# A nanobody against an Aspergillus DRBM domain-containing protein

How does a binder grip a surface made largely of loops? This site on a DRBM domain-containing protein from Aspergillus mixes leucines, prolines and aromatic rings with polar side chains and exposed backbone. A partner must cover the greasy parts while compensating polar groups for the water they lose.

The target sequence is: MAAAYSPQASKWQDKLNEYCTQAKIAPPVYNFFTDRRGGRTAWSTSVTIQSPTSLYPLKFNARYFYDGTNNAQEDAAEVALGKLPPLRQA

The starting nanobody is: QVQLQESGGGLVQAGGSLRLSCAASGRTFSRYSMGWFRQAPGKEREFVAAIDWFFGSTKYVDSVKGRFTISRDNSKNTVYLEMNSLKPEDTAVYYCGALLGLGGRIDRPEDYDYWGQGTQVTVSS

A model of the two together, with the target as the first chain:
């Protein structure tokens, strides 16, 4: 325990949450999809951001299917942050 | 930051058409939602039309629906307002606005970050 440190398992998700907070919009919502091959379940996701600036929700897809939901969420959050506009400066 | 310059205003008879242009300076034009607003003497600035940065989705005030069309050309850093079937009540100074971010409402002038100087549109009977 003393040698372990908390992994950054939600680095991009945390950044996207902070982005939405600073932009004064609702938190991101994740919707999951599965792919089953040979008895294995793989996960992907679409993250949805509700913006009063747009008439429709913004949706960003993870690039791949992953062994777990968190990796899919991390990927979708990273994709979103790469496409979203910069935050307004104070 | 962005500088905006409207053009294309003028005097036109009722039933006529005009096309307004708004040229923007800056490489981040594609990240801005763009709007047209108008202000007649003695009145507050009124929302006319807007187009969002992500989808290119448009919104119009009810009084211009079916007559006005907003569009944008990101390669030319320009937003347009095609105005058809013009009426005397469309007479106003027309302003182009730019909005950065996701939290502002595209139809609220208070949420816009940058404005042009305006172009006069006068519709005679």
């Amino acid at each position: 325990m003393a040698a372990a440190y908390s992994p950054q398992a939600s680095k991009w998700q945390d950044k996207l949450n902070e982005y939405c907070t600073q932009a004064k919009i609702a938190p991101p919502v994740y919707n999951f999809f599965t792919d089953r091959r040979g008895g294995r379940t793989a996960w992907s996701t679409s993250v949805t951001i509700q913006s009063p600036t747009s008439l429709y929700p913004l949706k960003f897809n993870a690039r791949y299917f992953y062994d777990g939901t968190n990796n899919a969420q991390e990927d979708a959050a990273e994709v979103a942050l790469g496409k979203l506009p910069p935050l307004r400066q104070a | 930051q962005v500088q905006l310059q409207e053009s294309g205003g003028g005097l036109v008879q009722a039933g006529g058409s005009l096309r307004l242009s708004c040229a923007a300076s800056g490489r981040t034009f594609s990240r801005y939602s763009m709007g047209w607003f108008r202000q007649a003497p003695g009145k507050e600035r009124e929302f006319v039309a807007a187009i969002d940065w992500f989808f290119g989705s448009t919104k119009y005030v009810d009084s211009v629906k079916g007559r006005f069309t907003i569009s944008r050309d990101n390669s030319k850093n320009t937003v347009y307002l095609e105005m058809n079937s013009l009426k005397p009540e469309d007479t106003a100074v027309y302003y182009c606005g730019a909005l950065l971010g996701l939290g502002g409402r595209i139809d609220r002038p208070e949420d816009y970050d940058y404005w042009g100087q305006g172009t006069q549109v006068t519709v005679s009977s």

Numbering runs sequentially along each chain, without an antibody numbering scheme. Nobody measured binding here, and every structure and effect comes from a structure prediction model. Each design is made from the running best and compared with it, and all substitutions are in the binder.

## The binding loops and their footholds

What happens with D52→Q in CDR2? It is predicted to impair binding severely. The aspartate rests against target S54 and hydrogen bonds to it, whereas the glutamine design cannot be placed with confidence. A longer, neutral side chain may be a poor fit for this close polar contact.

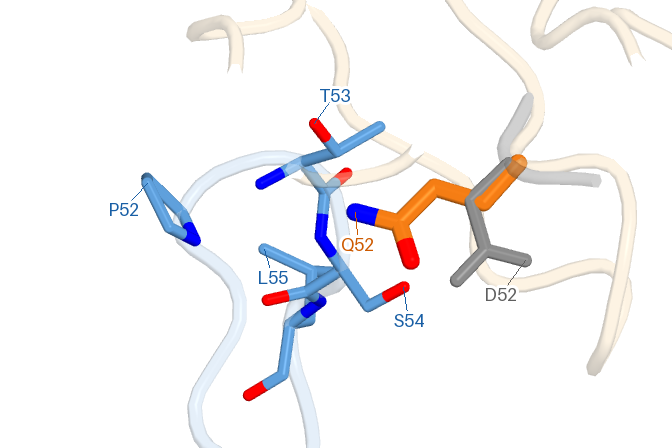
D52→Q is laid onto the earlier pose near target T53, S54 and L55, with the old side chain gray, the new one orange and target residues blue. Each close-up shows one of several predicted models, with close polar atoms joined by dashes; some don't hold up in repeat predictions, and the text doesn't count them.

How does L102→Y in CDR3 fare? Predicted binding is much weaker. The leucine nestles among target Y19, I25, S51, L58 and P85, while its backbone hydrogen bonds to target S51 and T53. Tyrosine yields no reliable complex, perhaps because this mostly nonpolar pocket suits leucine's particular shape.

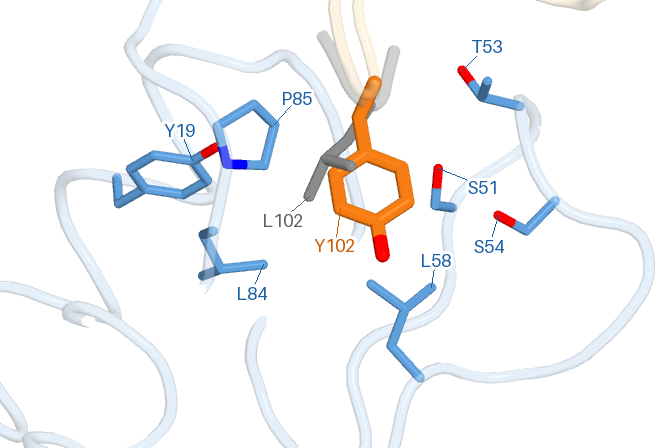
L102→Y is overlaid on the earlier pose among target Y19, S51, L58 and P85.

And R31→H/F55→W, in CDR1 and CDR2? The pair is predicted to improve binding and becomes the running best. The arginine touched target P85 and hydrogen bonded to the backbone of L84. Histidine bonds to the target's K83 backbone instead and lies against L84, P85 and P86.

At binder position 55, phenylalanine lay along target S54, Y56, P57 and L58. Tryptophan touches target Y56 and K59 and hydrogen bonds to the P57 backbone, which phenylalanine's ring cannot do. Some CDR3 contacts also shift, and this design cannot tell us which substitution deserves the credit.

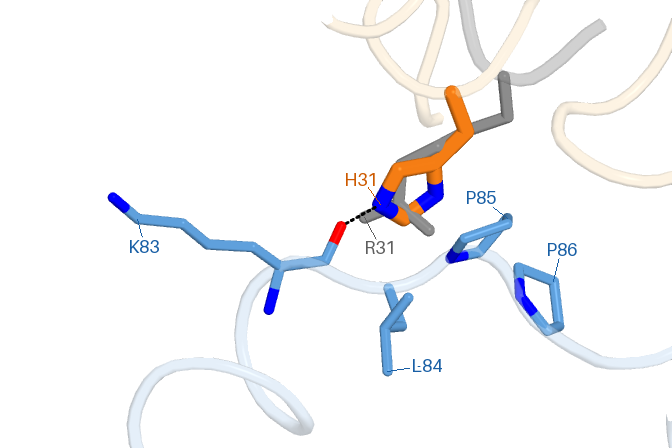
R31→H is shown beside target K83, L84, P85 and P86.

## The margins of the interface

What does I106→T do in CDR3? It is predicted to impair binding greatly. The isoleucine makes no consistent contact with the target at this stage, yet the threonine design has no dependable binding geometry. Contacts do not explain this, though a nonpolar side chain here may support the loop's shape.

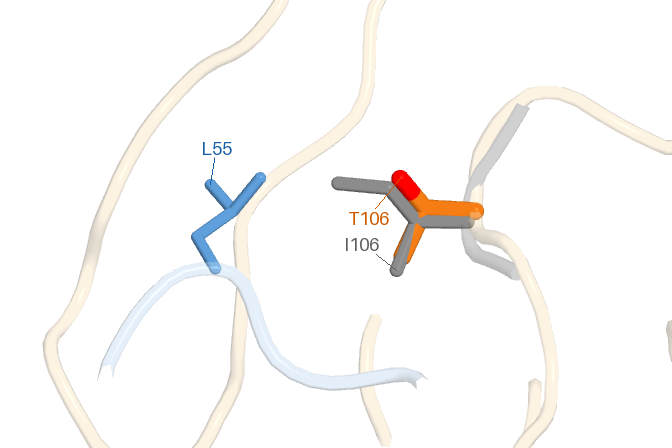
I106→T is laid onto the earlier pose near target L55.

What about L99→D, near the start of CDR3? The model predicts a steep loss of binding. Leucine only grazes target R88, and although aspartate could in principle pair with that arginine, no convincing complex forms. The leucine may matter more for packing within the nanobody.

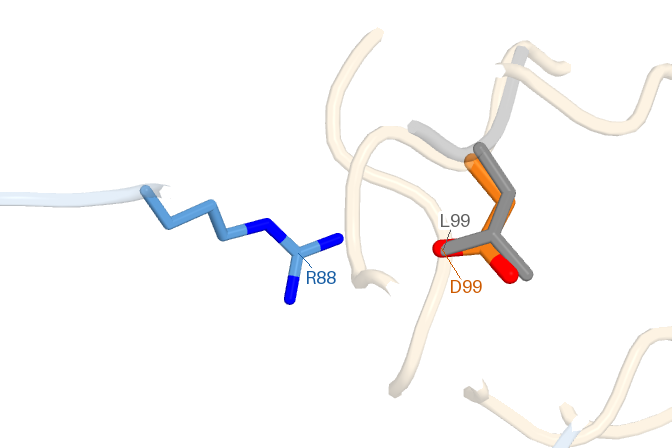
L99→D is superimposed on the earlier pose beside target R88.

How does the target respond to S57→K/R105→L? Binding is predicted to suffer badly. In CDR2, the serine brushes target L55 and Y56, and in CDR3, the arginine brushes target T53. With a positive charge added in one loop and removed from the other, the placement becomes uncertain, and neither substitution can be blamed individually.

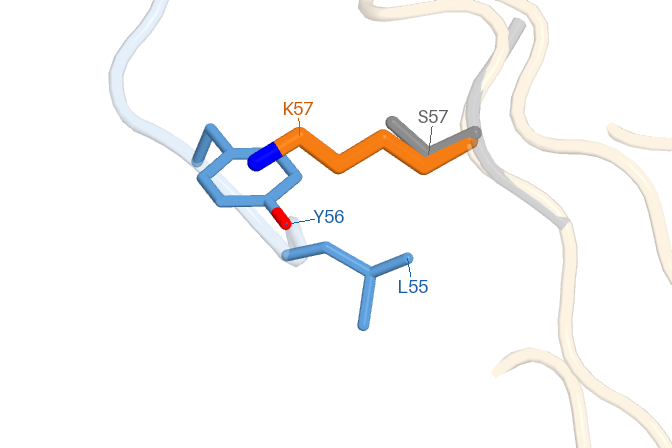
S57→K is overlaid on the earlier pose near target L55 and Y56.

What follows from I106→K? This substitution is predicted to impair binding sharply. Again there is no steady target contact to lose, and again the model cannot settle on a complex. Lysine and threonine differ in size but are both more polar than isoleucine, which suggests that the position needs hydrophobic character.

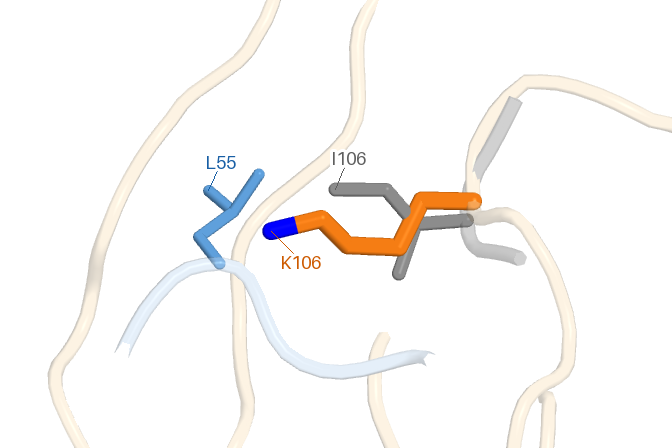
I106→K is laid onto the earlier pose with target L55 drawn.

Where does S57→T/L99→V lead? Predicted binding falls far below the running best. The original residues barely reach the target, the serine at L55 and Y56 and the leucine at R88, and the new design has no trustworthy placement. Both replacements branch close to the backbone and might strain their loops, but the contacts offer no explanation.

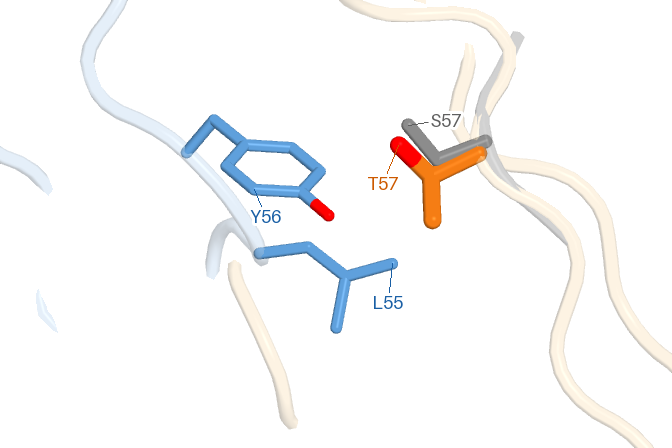
S57→T is superimposed on the earlier pose beside target L55 and Y56.

## CDR3 and the target's proline pair

What does L100→Y bring to CDR3? It is predicted to improve binding, and it joins H31 and W55 in the running best. Leucine touched only target P85. Tyrosine extends across target P85, P86 and R88 and hydrogen bonds to the P86 backbone.

Aromatic rings stack well on prolines, and a hydroxyl can satisfy an exposed carbonyl, so this combination plausibly explains the gain. It comes even though binder H31 gives up its contacts with target K83, L84 and P86.

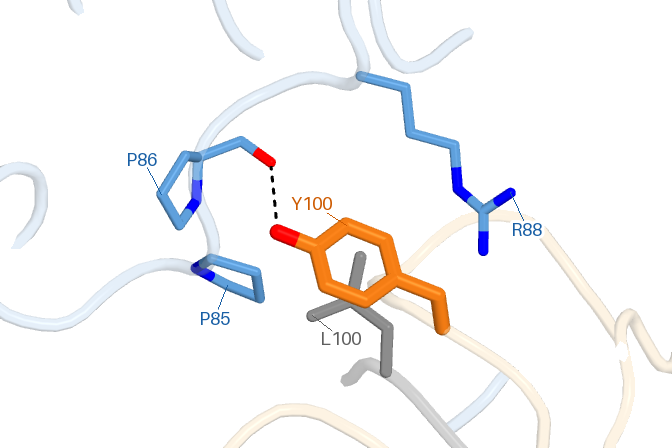
L100→Y is shown against target P85, P86 and R88.

What is the effect of Y100→F/L102→F? The pair is predicted to impair binding heavily. Binder F100 keeps the packing on target P85, P86 and R88 but, lacking a hydroxyl, loses the hydrogen bond to P86. Binder F102 touches the same pocket residues as leucine, yet its backbone bonds to target S51 and T53 disappear. Either loss could be responsible, and similar packing does not appear to guarantee a similar fit.

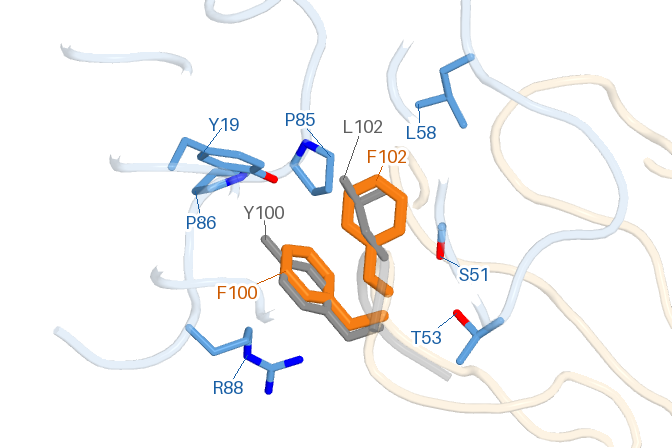
Y100→F/L102→F is shown with target Y19, S51, T53, L58, P85, P86 and R88.

## Along the target's S51 to P57 loop

How does W55→F/I106→V compare? Predicted binding is about the same, and the running best stays. Tryptophan's hydrogen bonds to the backbone of target Y56 and P57 give way to broader phenylalanine packing on S54, Y56, P57 and L58. Binder I106, which by now rests on target T53, becomes a valine that only skims it. Unlike threonine and lysine, valine keeps the position nonpolar, which may be why it is tolerated.

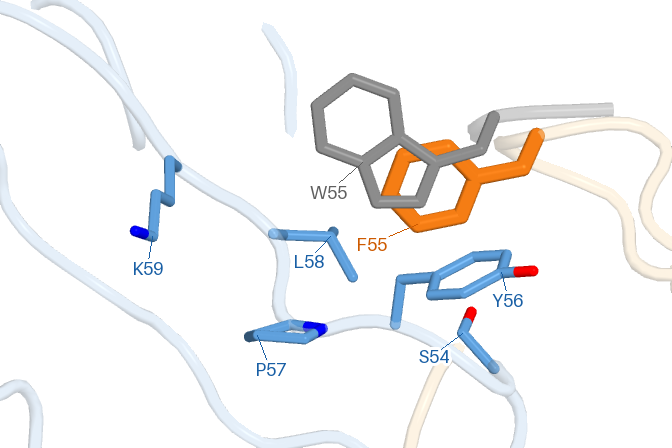
W55→F is shown beside target S54, Y56, P57, L58 and K59.

And W55→F alone? It leaves predicted binding essentially unchanged, so tryptophan is retained. The same exchange of hydrogen bonds for packing occurs, and in this background the two rings seem equally suitable. Comparison with the preceding design also suggests that valine at binder position 106 costs little.

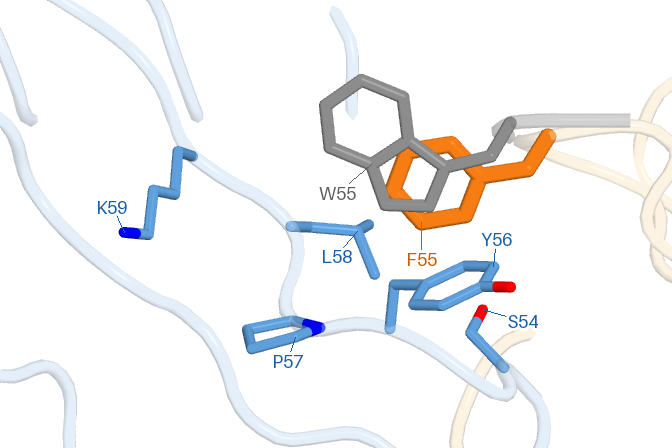
The single substitution W55→F is shown along target S54, Y56, P57 and L58.

What comes of T58→S/G103→A, in CDR2 and CDR3? Together they are predicted to improve binding, and both are carried forward. Binder position 58 lightly touches target L55 before and after, just as position 103 stays at the edge of target A23, I25, P52 and T53. The contacts therefore do not explain the gain. Alanine might steady CDR3 by restricting its backbone, but the serine could equally be responsible.

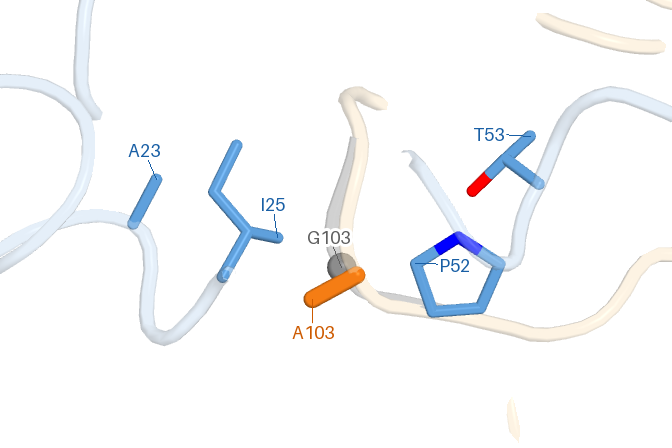
G103→A is shown near target A23, I25, P52 and T53.

How does D52→L behave? A large drop in binding is predicted. Leucine keeps the aspartate's contact with target S54 and reaches L55 as well. However, binder W55 loses its hydrogen bonds to target Y56 and P57, and binder Y100 slips off target P85. Since glutamine also fared poorly, the position seems to need aspartate's compact shape, its charge, or both.

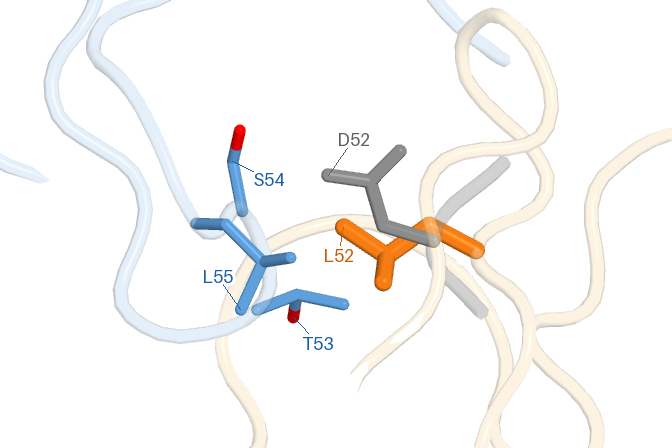
D52→L is shown beside target T53, S54 and L55.

What about S33→K/R105→I, in CDR1 and CDR3? The pair is predicted to impair binding markedly. Where serine hardly reached target T53, lysine presses against it and forms a hydrogen bond. The isoleucine grazes target P52, as the arginine did, and also T53. Meanwhile binder D52 leaves target S54, and binder W55 loses its bonds to the target backbone. The lysine may push CDR2 aside, although both designs that replace binder R105 do badly, so the cause remains open.

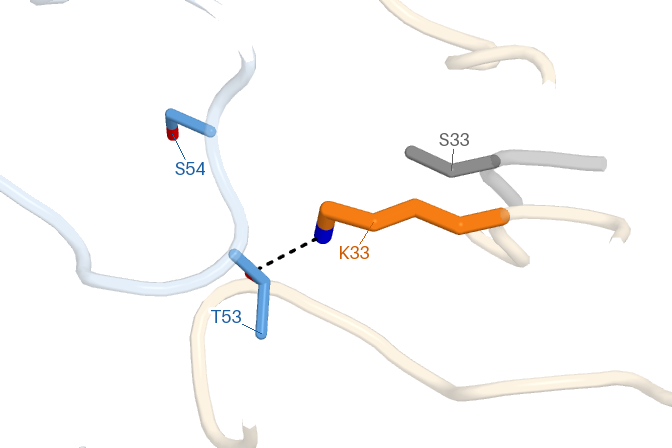
S33→K is shown next to target T53 and S54.

## The nonpolar patch around target L58 and P85

What happens with W53→V in CDR2? Predicted binding weakens greatly. Tryptophan lies against target P85, while valine makes no lasting contact with the target. Binder Y100 also loses target P85, and binder W55 loses its hydrogen bond to target P57. The large ring probably covers the proline while bracing neighbouring side chains.

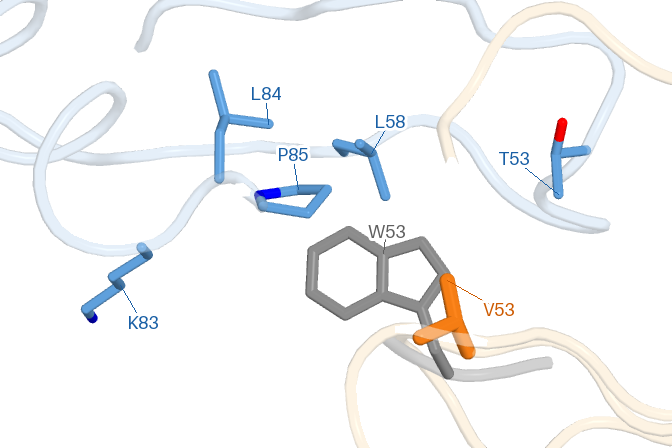
W53→V is shown with target T53, L58, K83, L84 and P85.

How does F54→I/L102→D turn out? It is predicted to impair binding severely. The CDR2 phenylalanine packs against the target's strand residues L58 and F60, and the CDR3 leucine fills the pocket lined by target Y19, I25, L58 and P85. With both replaced, no credible complex emerges. Burying a charge in that pocket is likely to be costly, but the lost ring may contribute too.

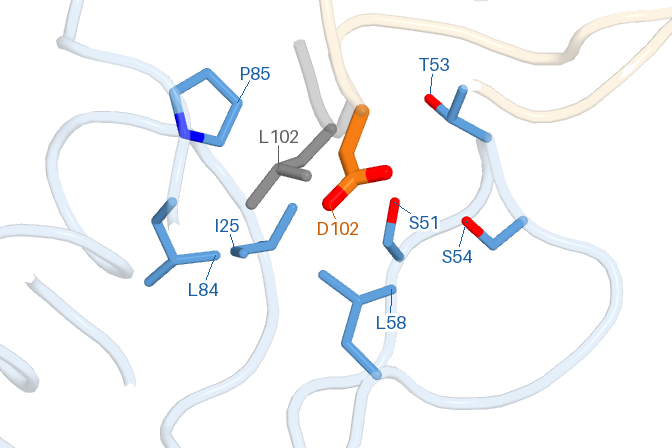
L102→D is laid onto the earlier pose among target I25, S51, L58 and P85.

## What this target wants

The best design overall carries R31→H/F55→W/T58→S/L100→Y/G103→A. It is predicted to bind far better than the starting nanobody, with moderate confidence in the modelled interface.

Its sequence is: QVQLQESGGGLVQAGGSLRLSCAASGRTFSHYSMGWFRQAPGKEREFVAAIDWFWGSSKYVDSVKGRFTISRDNSKNTVYLEMNSLKPEDTAVYYCGALYGLAGRIDRPEDYDYWGQGTQVTVSS

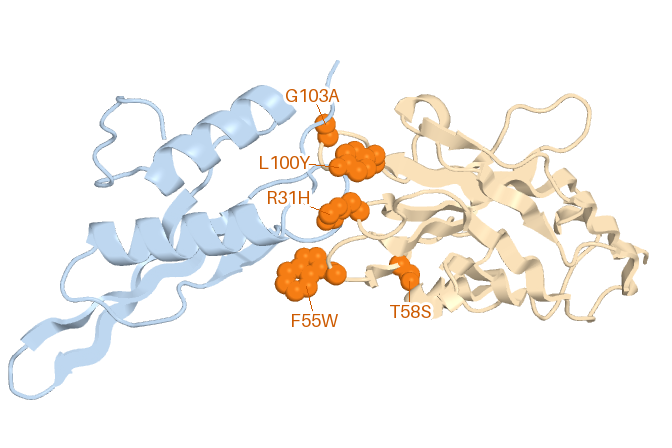
The whole final complex is shown with the target pale blue, the binder pale orange and the side chains that differ from the start as orange spheres.

The predictions favor a nonpolar centre edged by hydrogen bonds. Leucine at binder position 102 fills the pocket, while the CDR3 backbone at 101, 102 and 104 bonds to target T53. Binder W53 and Y100 cover target P85 with aromatic rings, and the tyrosine also bonds to the target's P86 backbone. Binder F54 covers target L58 and F60, and binder D113 forms a salt bridge with target R88, though neither is tested alone.

Elsewhere on the binder, the predictions favor aspartate at 52, either tryptophan or phenylalanine at 55, and isoleucine or valine at 106. H31, S58 and A103 are worth keeping, with the caveat that each arrived in a pair.

The predictions argue against an aromatic or charged residue at 102, a small side chain at 53, a larger one at 52, and polar replacements at 99 or 106. Binder positions 33, 57 and 105 also call for caution, since every paired design that alters them fares badly. A residue that scarcely touches the target may still be holding the binding loops in shape.